# Tuning a minibinder against a peptidase S74 protein

The target is a peptidase S74 domain-containing protein from Actinomycetes.

Target sequence: MEPVTPAPASPSAPPPVSGGAEGEPVDGHRVLDAVAALPISTWRYQWEPEGVRHLGPMAQDWQSVIGLGADGRTIPTVDAIGVLLTSVQALERRVRELEGRLGRLTGVPGPPGPGG

Starting binder: STEKMKKELIRVIEEQDDLAVTLSLTKLLEDYENGKMSDAEFERRFDLMVEAMRTGNLPVPNDQLQ

Co-folded model of the target and the binder:
């Protein structure tokens, strides 16, 4: 006796999960604004030579400004990378938008190629 | 001895759940193994690591250095 197997070969079904999470996209503008507001300092671990300088946020500022992280004592590397990628995408979109606005203000149609 | 401190540093690295601390301690070990610090300097850095772990004060800011 073989059970009937429904095999929906349909395209992806990104249905919103029940319970409030609707698969909303990450708001890259909010992430970028948070990164821009994040205090940046230099610091070292106590065992590192005095000349060592790491550049970045302190974990408590990361927690209060970004909100990703377990406890405000560390900054999870995977979340830091995700924030950087999101910020880069938001910046790229901003640059494209500004370039389009600049092209409309100058009235220059897209030239056939860079002429220098 | 520095040999015993090196083995203890490896144990500390293996017990860390924090990637940034792990990478920093791994670099301490690699710099010593690559001849970039003396035995005396390694021992001093190791002792600073032990004290930082005992107190929980791992980072220190350098922002006064600007």

All structures and binding changes here are computed predictions, not measurements.

## 1. Leu19→Lys/Ser24→Lys/Gln66→Asn

In the binder, Leu19 rests on target Thr77, Ser24 hydrogen-bonds to target Trp47 and Glu48, and Gln66 grazes target Arg53. Is this variant worth synthesizing for tighter binding?

No, it is predicted to bind far worse, with no reliable placement on the target. Lysine may be too long at binder position 19 or 24.

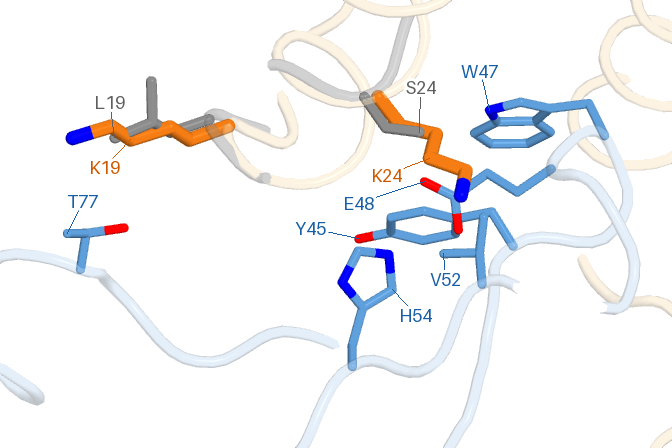
Ser24→Lys/Leu19→Lys on the earlier pose near target Trp47 and Thr77, with old side chains gray, new ones orange and target residues blue. In every panel, a dashed line is a polar contact in that particular model; only those that persist from model to model count as bonds in the text.

## 2. Ser24→Tyr/Leu25→Ser/Leu48→Ile/Pro59→Ile

Binder Ser24, Leu25 and Leu48 surround target Trp47, while Pro59 meets target Trp43. Do these swaps make the binder stick better?

No, predicted binding falls sharply and the docking is uncertain. Reshaping three neighbours of one tryptophan may spoil its pocket.

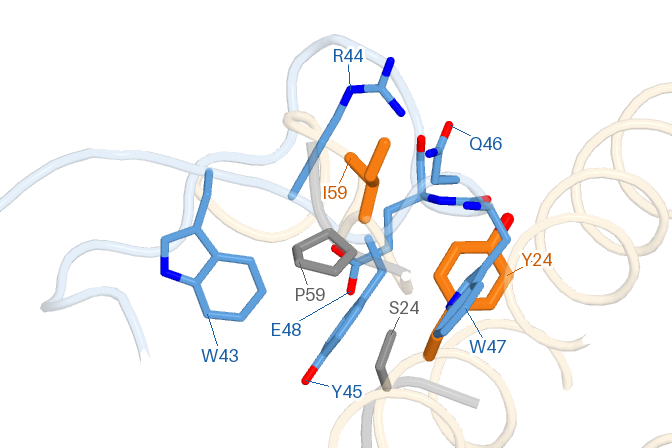
Pro59→Ile/Ser24→Tyr on the earlier pose near target Trp43 and Trp47.

## 3. Val21→Ala/Leu25→Pro/Val60→Ala

Binder Val21 and Leu25 touch target Trp47, and Val60 pairs backbones with target Arg44. Does this combination favour or disfavour binding?

It strongly disfavours modelled binding, leaving no dependable complex. Proline may distort its helix, and both alanines remove nonpolar surface.

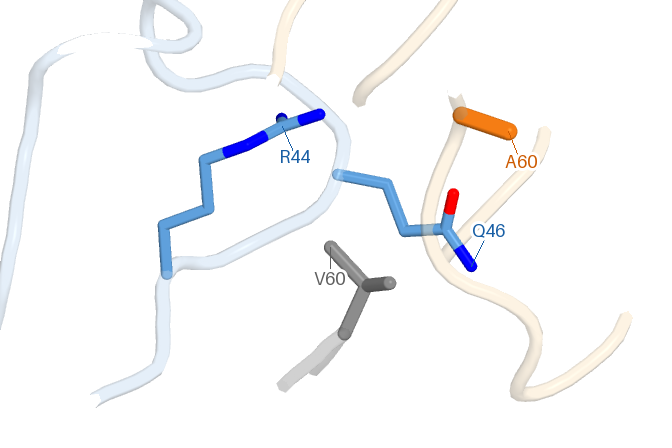
Val60→Ala on the earlier pose beside target Arg44 and Gln46.

## 4. Leu19→Gln/Arg45→Gln/Leu58→Tyr

Binder Leu19, Arg45 and Leu58 lie against target Thr77, Pro49 and Tyr45, respectively. Would this variant be worth making?

No, expect much weaker binding. Its position on the target is unresolved, so contacts cannot identify the harmful swap.

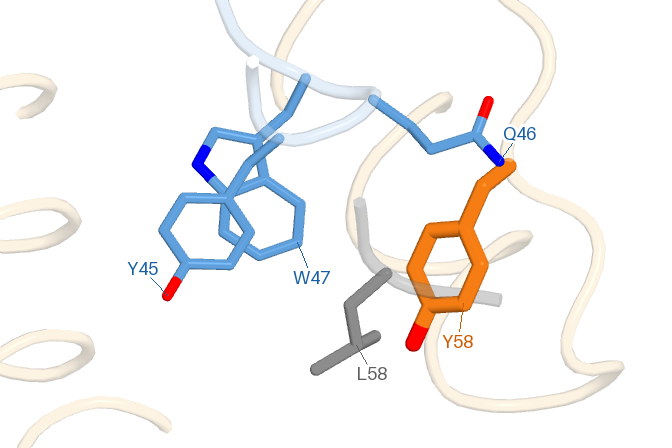
Leu58→Tyr on the earlier pose beside target Tyr45, Gln46 and Trp47.

## 5. Asp18→Phe/Ala52→Ser/Leu58→Phe/Pro59→Arg

These four binder residues touch target Thr74, Trp47, Tyr45 and Trp43, respectively. Does replacing them tighten the grip?

No, predicted binding weakens and no clear arrangement emerges. Any of the swaps could be responsible. The starting binder remains the running best.

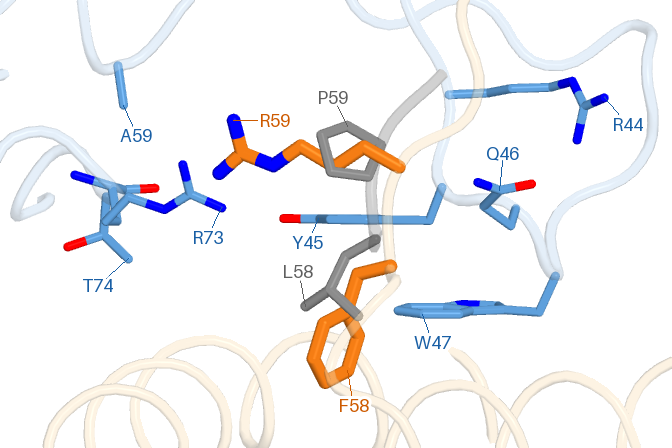
Leu58→Phe/Pro59→Arg on the earlier pose near target Tyr45 and Arg73.

## 6. Asp47→Glu/Pro59→Tyr/Val60→Ile

Binder Asp47 has no lasting target contact, Pro59 touches target Trp43, and Val60 lies along target Arg44 and Gln46. Do the swaps help or hinder?

They help predicted binding, and this becomes the running best. Binder Tyr59 keeps target Trp43 and adds target Tyr45, Met58 and Ala59. Binder Ile60 preserves valine's contacts, while Glu47 stays uninvolved. The broader ring or the larger strand-friendly isoleucine may improve packing, but neither is tested alone.

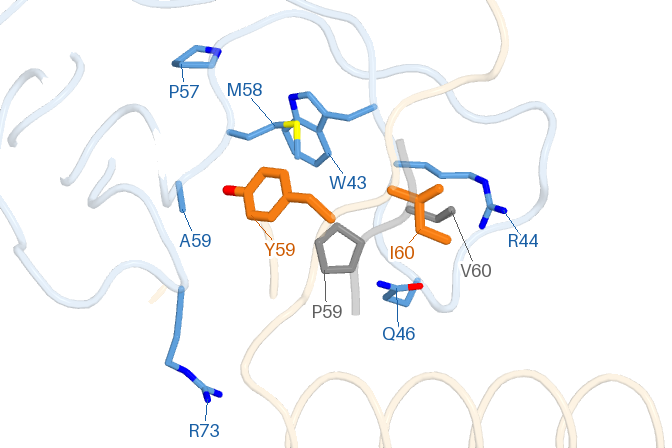
Pro59→Tyr/Val60→Ile with target Trp43, Arg44 and Met58.

## 7. Asn62→Asp/Asp63→Ser

Binder Asn62 pairs backbones with target Thr42 and touches target Trp43 and Arg53, while Asp63 has no steady partner. Is this pair worth synthesizing?

Yes, the predicted gain is large, and both swaps carry forward. Binder Asp62 keeps the pairing and forms a salt bridge with target Arg53, and Ser63 hydrogen-bonds to target Thr42. Farther away, binder Asp17 gains a hydrogen bond to target Thr74. Moving the negative charge back one residue plausibly helps by giving it a positive partner.

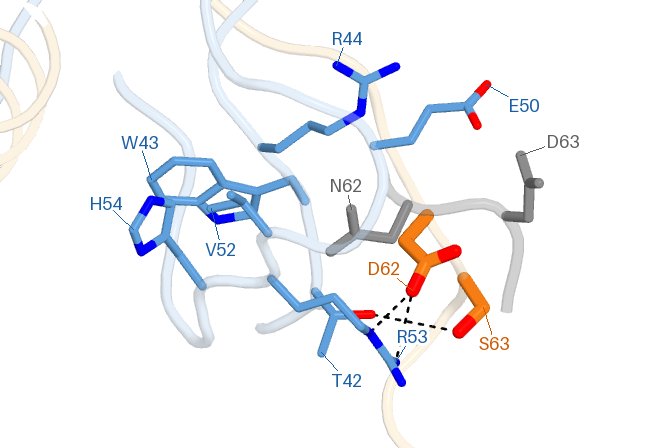
Asn62→Asp/Asp63→Ser with target Thr42 and Arg53.

## 8. Asp18→Phe/Ser63→Lys

Binder Asp18 hydrogen-bonds to the backbone of target Ile75, and Ser63 to target Thr42. Will the variant hold on better?

No, computed binding is far worse, with no trustworthy placement. Phenylalanine's side chain cannot make aspartate's hydrogen bond, a possible cost here and in variant 5.

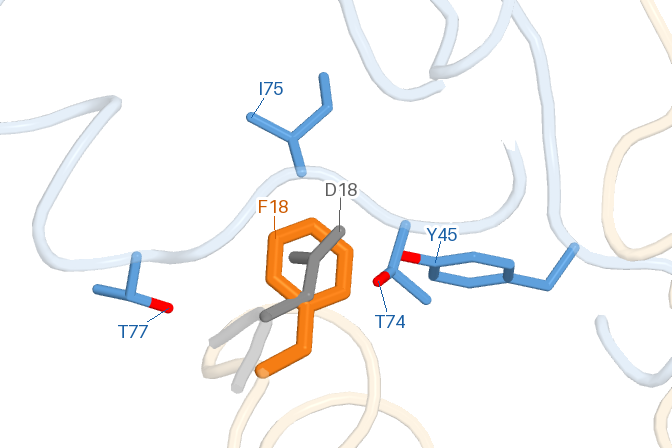
Asp18→Phe with target Thr74 and Ile75.

## 9. Lys6→Arg/Leu28→Phe/Met53→Phe/Tyr59→Ala

Binder Lys6 and Leu28 lack steady target contacts, Met53 touches target Trp47, and Tyr59 spans target Trp43, Tyr45, Met58 and Ala59. Which way does binding move?

Neither way appreciably, in the prediction, so the running best stays. Binder Phe53 keeps methionine's contacts, and Ala59 still reaches target Trp43 and Met58. The tyrosine ring may be dispensable, unless the other swaps compensate.

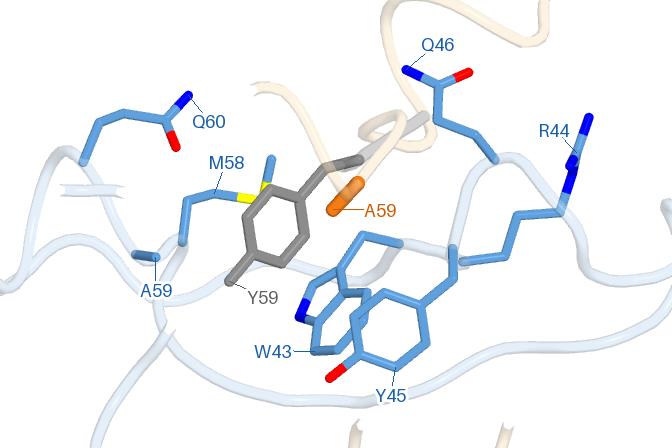
Tyr59→Ala with target Trp43, Tyr45 and Met58.

## 10. Arg45→Ser/Ile60→Leu/Pro61→Tyr

Binder Arg45 touches target Pro49, Ile60 pairs with target Arg44, and Pro61 meets target Met58. Does this variant merit synthesis?

No, it is expected to bind far worse. Binder Leu60 keeps its contacts, and Ser45 and Tyr61 hydrogen-bond to the target backbone. However, binder Asp17 loses target Thr74 and Pro76, and Asp18 no longer rests against target Ile75. New local contacts may come at the price of shifting a distant loop.

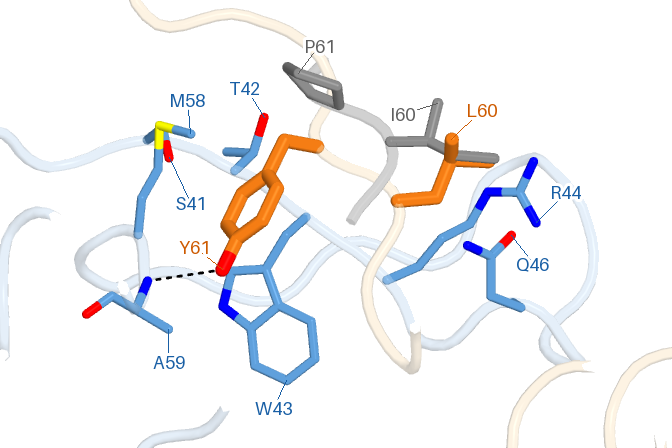
Ile60→Leu/Pro61→Tyr with target Trp43, Arg44 and Met58.

## 11. Met49→Lys/Tyr59→Leu/Ser63→Ala

Binder Met49 borders target Trp47, Tyr59 covers the patch around target Trp43, and Ser63 bonds to target Thr42. Do these swaps improve sticking?

No, predicted binding drops steeply and the complex is ill defined. Since binder position 59 has tolerated alanine, suspicion falls on the charge entering the tryptophan pocket, though the other swaps may contribute.

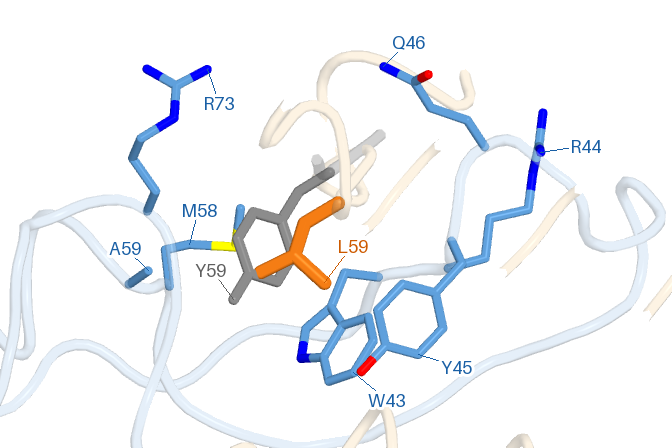
Tyr59→Leu with target Trp43, Tyr45 and Met58.

## 12. Val21→Leu/Tyr59→Ala/Ser63→Lys

Binder Val21 sits against target Tyr45 and Trp47, Tyr59 against target Trp43, and Ser63 beside target Thr42. Is binding favoured or disfavoured?

Neither: modelled binding is about level, and the running best stands. Binder Leu21 keeps both aromatic neighbours, Ala59 retains target Trp43, and Lys63 and Leu65 pair backbones with target Thr42 and Ile40. Lysine's acceptance here points to Asp18→Phe as the likelier problem in variant 8.

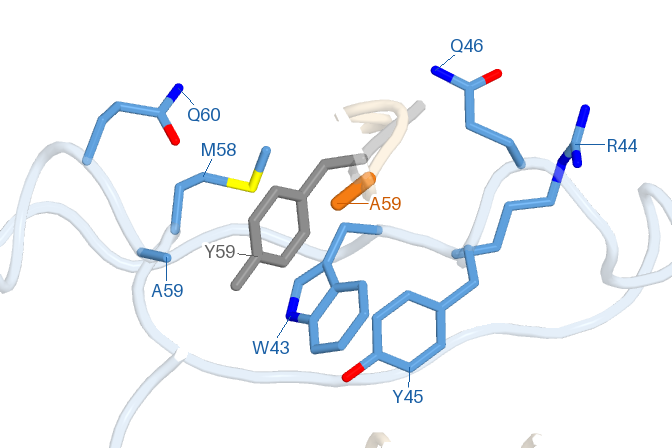
Tyr59→Ala with target Trp43, Met58 and Ala59.

## 13. Thr22→Ile/Leu48→Gln

Binder Thr22 makes no consistent target contact, while Leu48 touches target Trp47. Should you make this one for tighter binding?

Probably not; predicted binding looks unchanged, and neither swap is kept. Binder Ile22 gains no partner and Gln48 still touches the tryptophan, suggesting that this part of the pocket accepts a neutral polar residue.

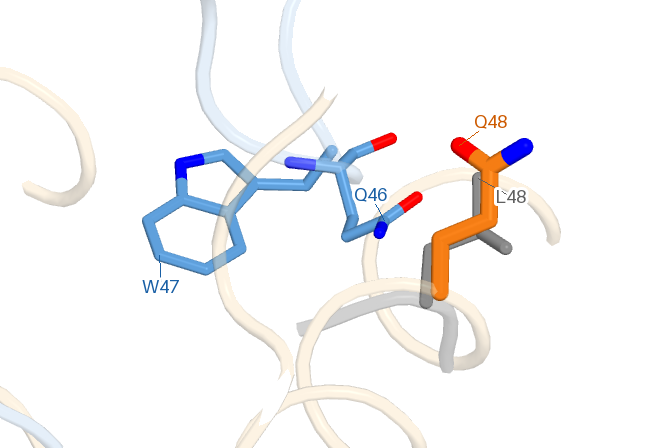
Leu48→Gln with target Gln46 and Trp47.

## 14. Leu25→Lys/Leu48→Phe/Asn57→Arg/Asp62→Glu

Binder Leu25 and Leu48 flank target Trp47, Asn57's backbone bonds to target Gln46, and Asp62 pairs charges with target Arg53. Does the binder now stick better?

No, it is predicted to bind much more weakly, without a settled orientation. Charge or crowding around the tryptophan is a plausible cause. All three variants replacing binder Leu25 fare badly, though always alongside other swaps.

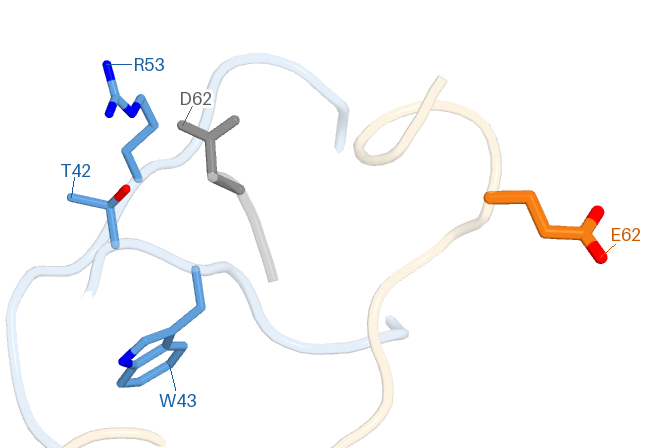
Asp62→Glu on the earlier pose beside target Thr42 and Arg53.

## 15. Ser1→Gly/Glu15→Ala/Phe46→Tyr/Met53→Trp

Of these binder residues, only Met53 steadily engages the target, touching target Trp47 and bonding through its backbone to target Arg73. Does this set favour binding?

It does in the prediction, and becomes the running best. Binder Trp53 keeps both interactions and also lies against target Arg73, while the other three remain uninvolved. A broad aromatic ring suits arginine's flat, charged end, making tryptophan the likeliest contributor, although no variant isolates it.

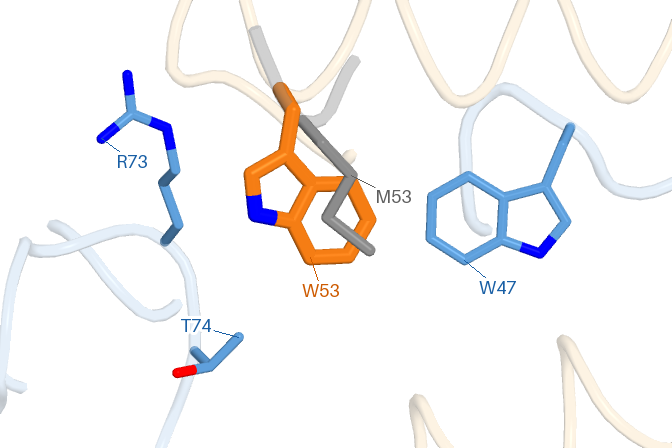
Met53→Trp with target Trp47 and Arg73.

## 16. Ala20→Lys/Ser24→Tyr/Arg45→Ile/Asn57→Thr

Binder Ala20 and Ser24 nestle against target Tyr45, Ser24 and Arg45 hydrogen-bond to target Trp47, and Asn57 bonds to target Gln46. Is this variant a good candidate for synthesis?

No, computed binding is far worse and the fit cannot be assigned reliably. As in variants 1 and 2, enlarging binder Ser24 may crowd the target's rings and break hydrogen bonds.

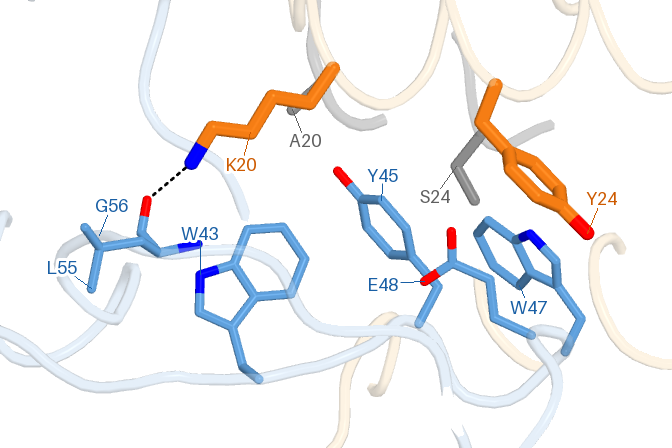
Ser24→Tyr/Ala20→Lys with target Tyr45, Trp47 and Glu48.

## What this target wants

The best design overall is variant 15, which also carries the swaps of variants 6 and 7. It is predicted to bind far better than the start, with a confidently modelled interface.

Final binder: GTEKMKKELIRVIEAQDDLAVTLSLTKLLEDYENGKMSDAEFERRYELMVEAWRTGNLYIPDSQLQ

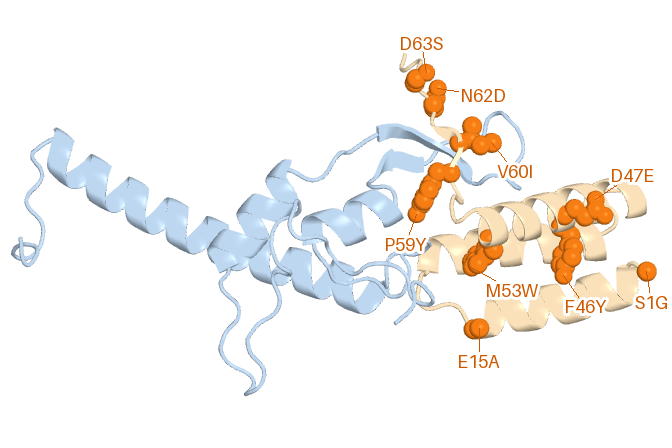
The final complex, with the target pale blue, the binder pale orange and side chains that differ from the start as orange spheres.

The predictions favour a mostly nonpolar pocket around target Trp47, built from binder Val21, Leu25, Leu48, Met49, Ala52 and Trp53, the last also reaching target Arg73. Small, polar Ser24 supplies hydrogen bonds to target Trp47 and Glu48. Leucine at binder position 21 and glutamine at 48 appear tolerated.

They also favour backbone pairing of binder Leu58, Ile60 and Asp62 with target Gln46, Arg44 and Thr42, with the short acid at 62 facing target Arg53. Binder position 59 accepts tyrosine or alanine, and 63 serine or lysine, in the combinations tried. Binder Asp17, Asp18 and Leu19 provide another foothold along target Thr74 to Thr77.

Because swaps always come in groups, the cautions are inferences. The predictions argue against bulk at binder position 24, charge at 25 or 49, serine or proline at 25, polar residues at 19, and aromatic rings at 18, 58 or 61.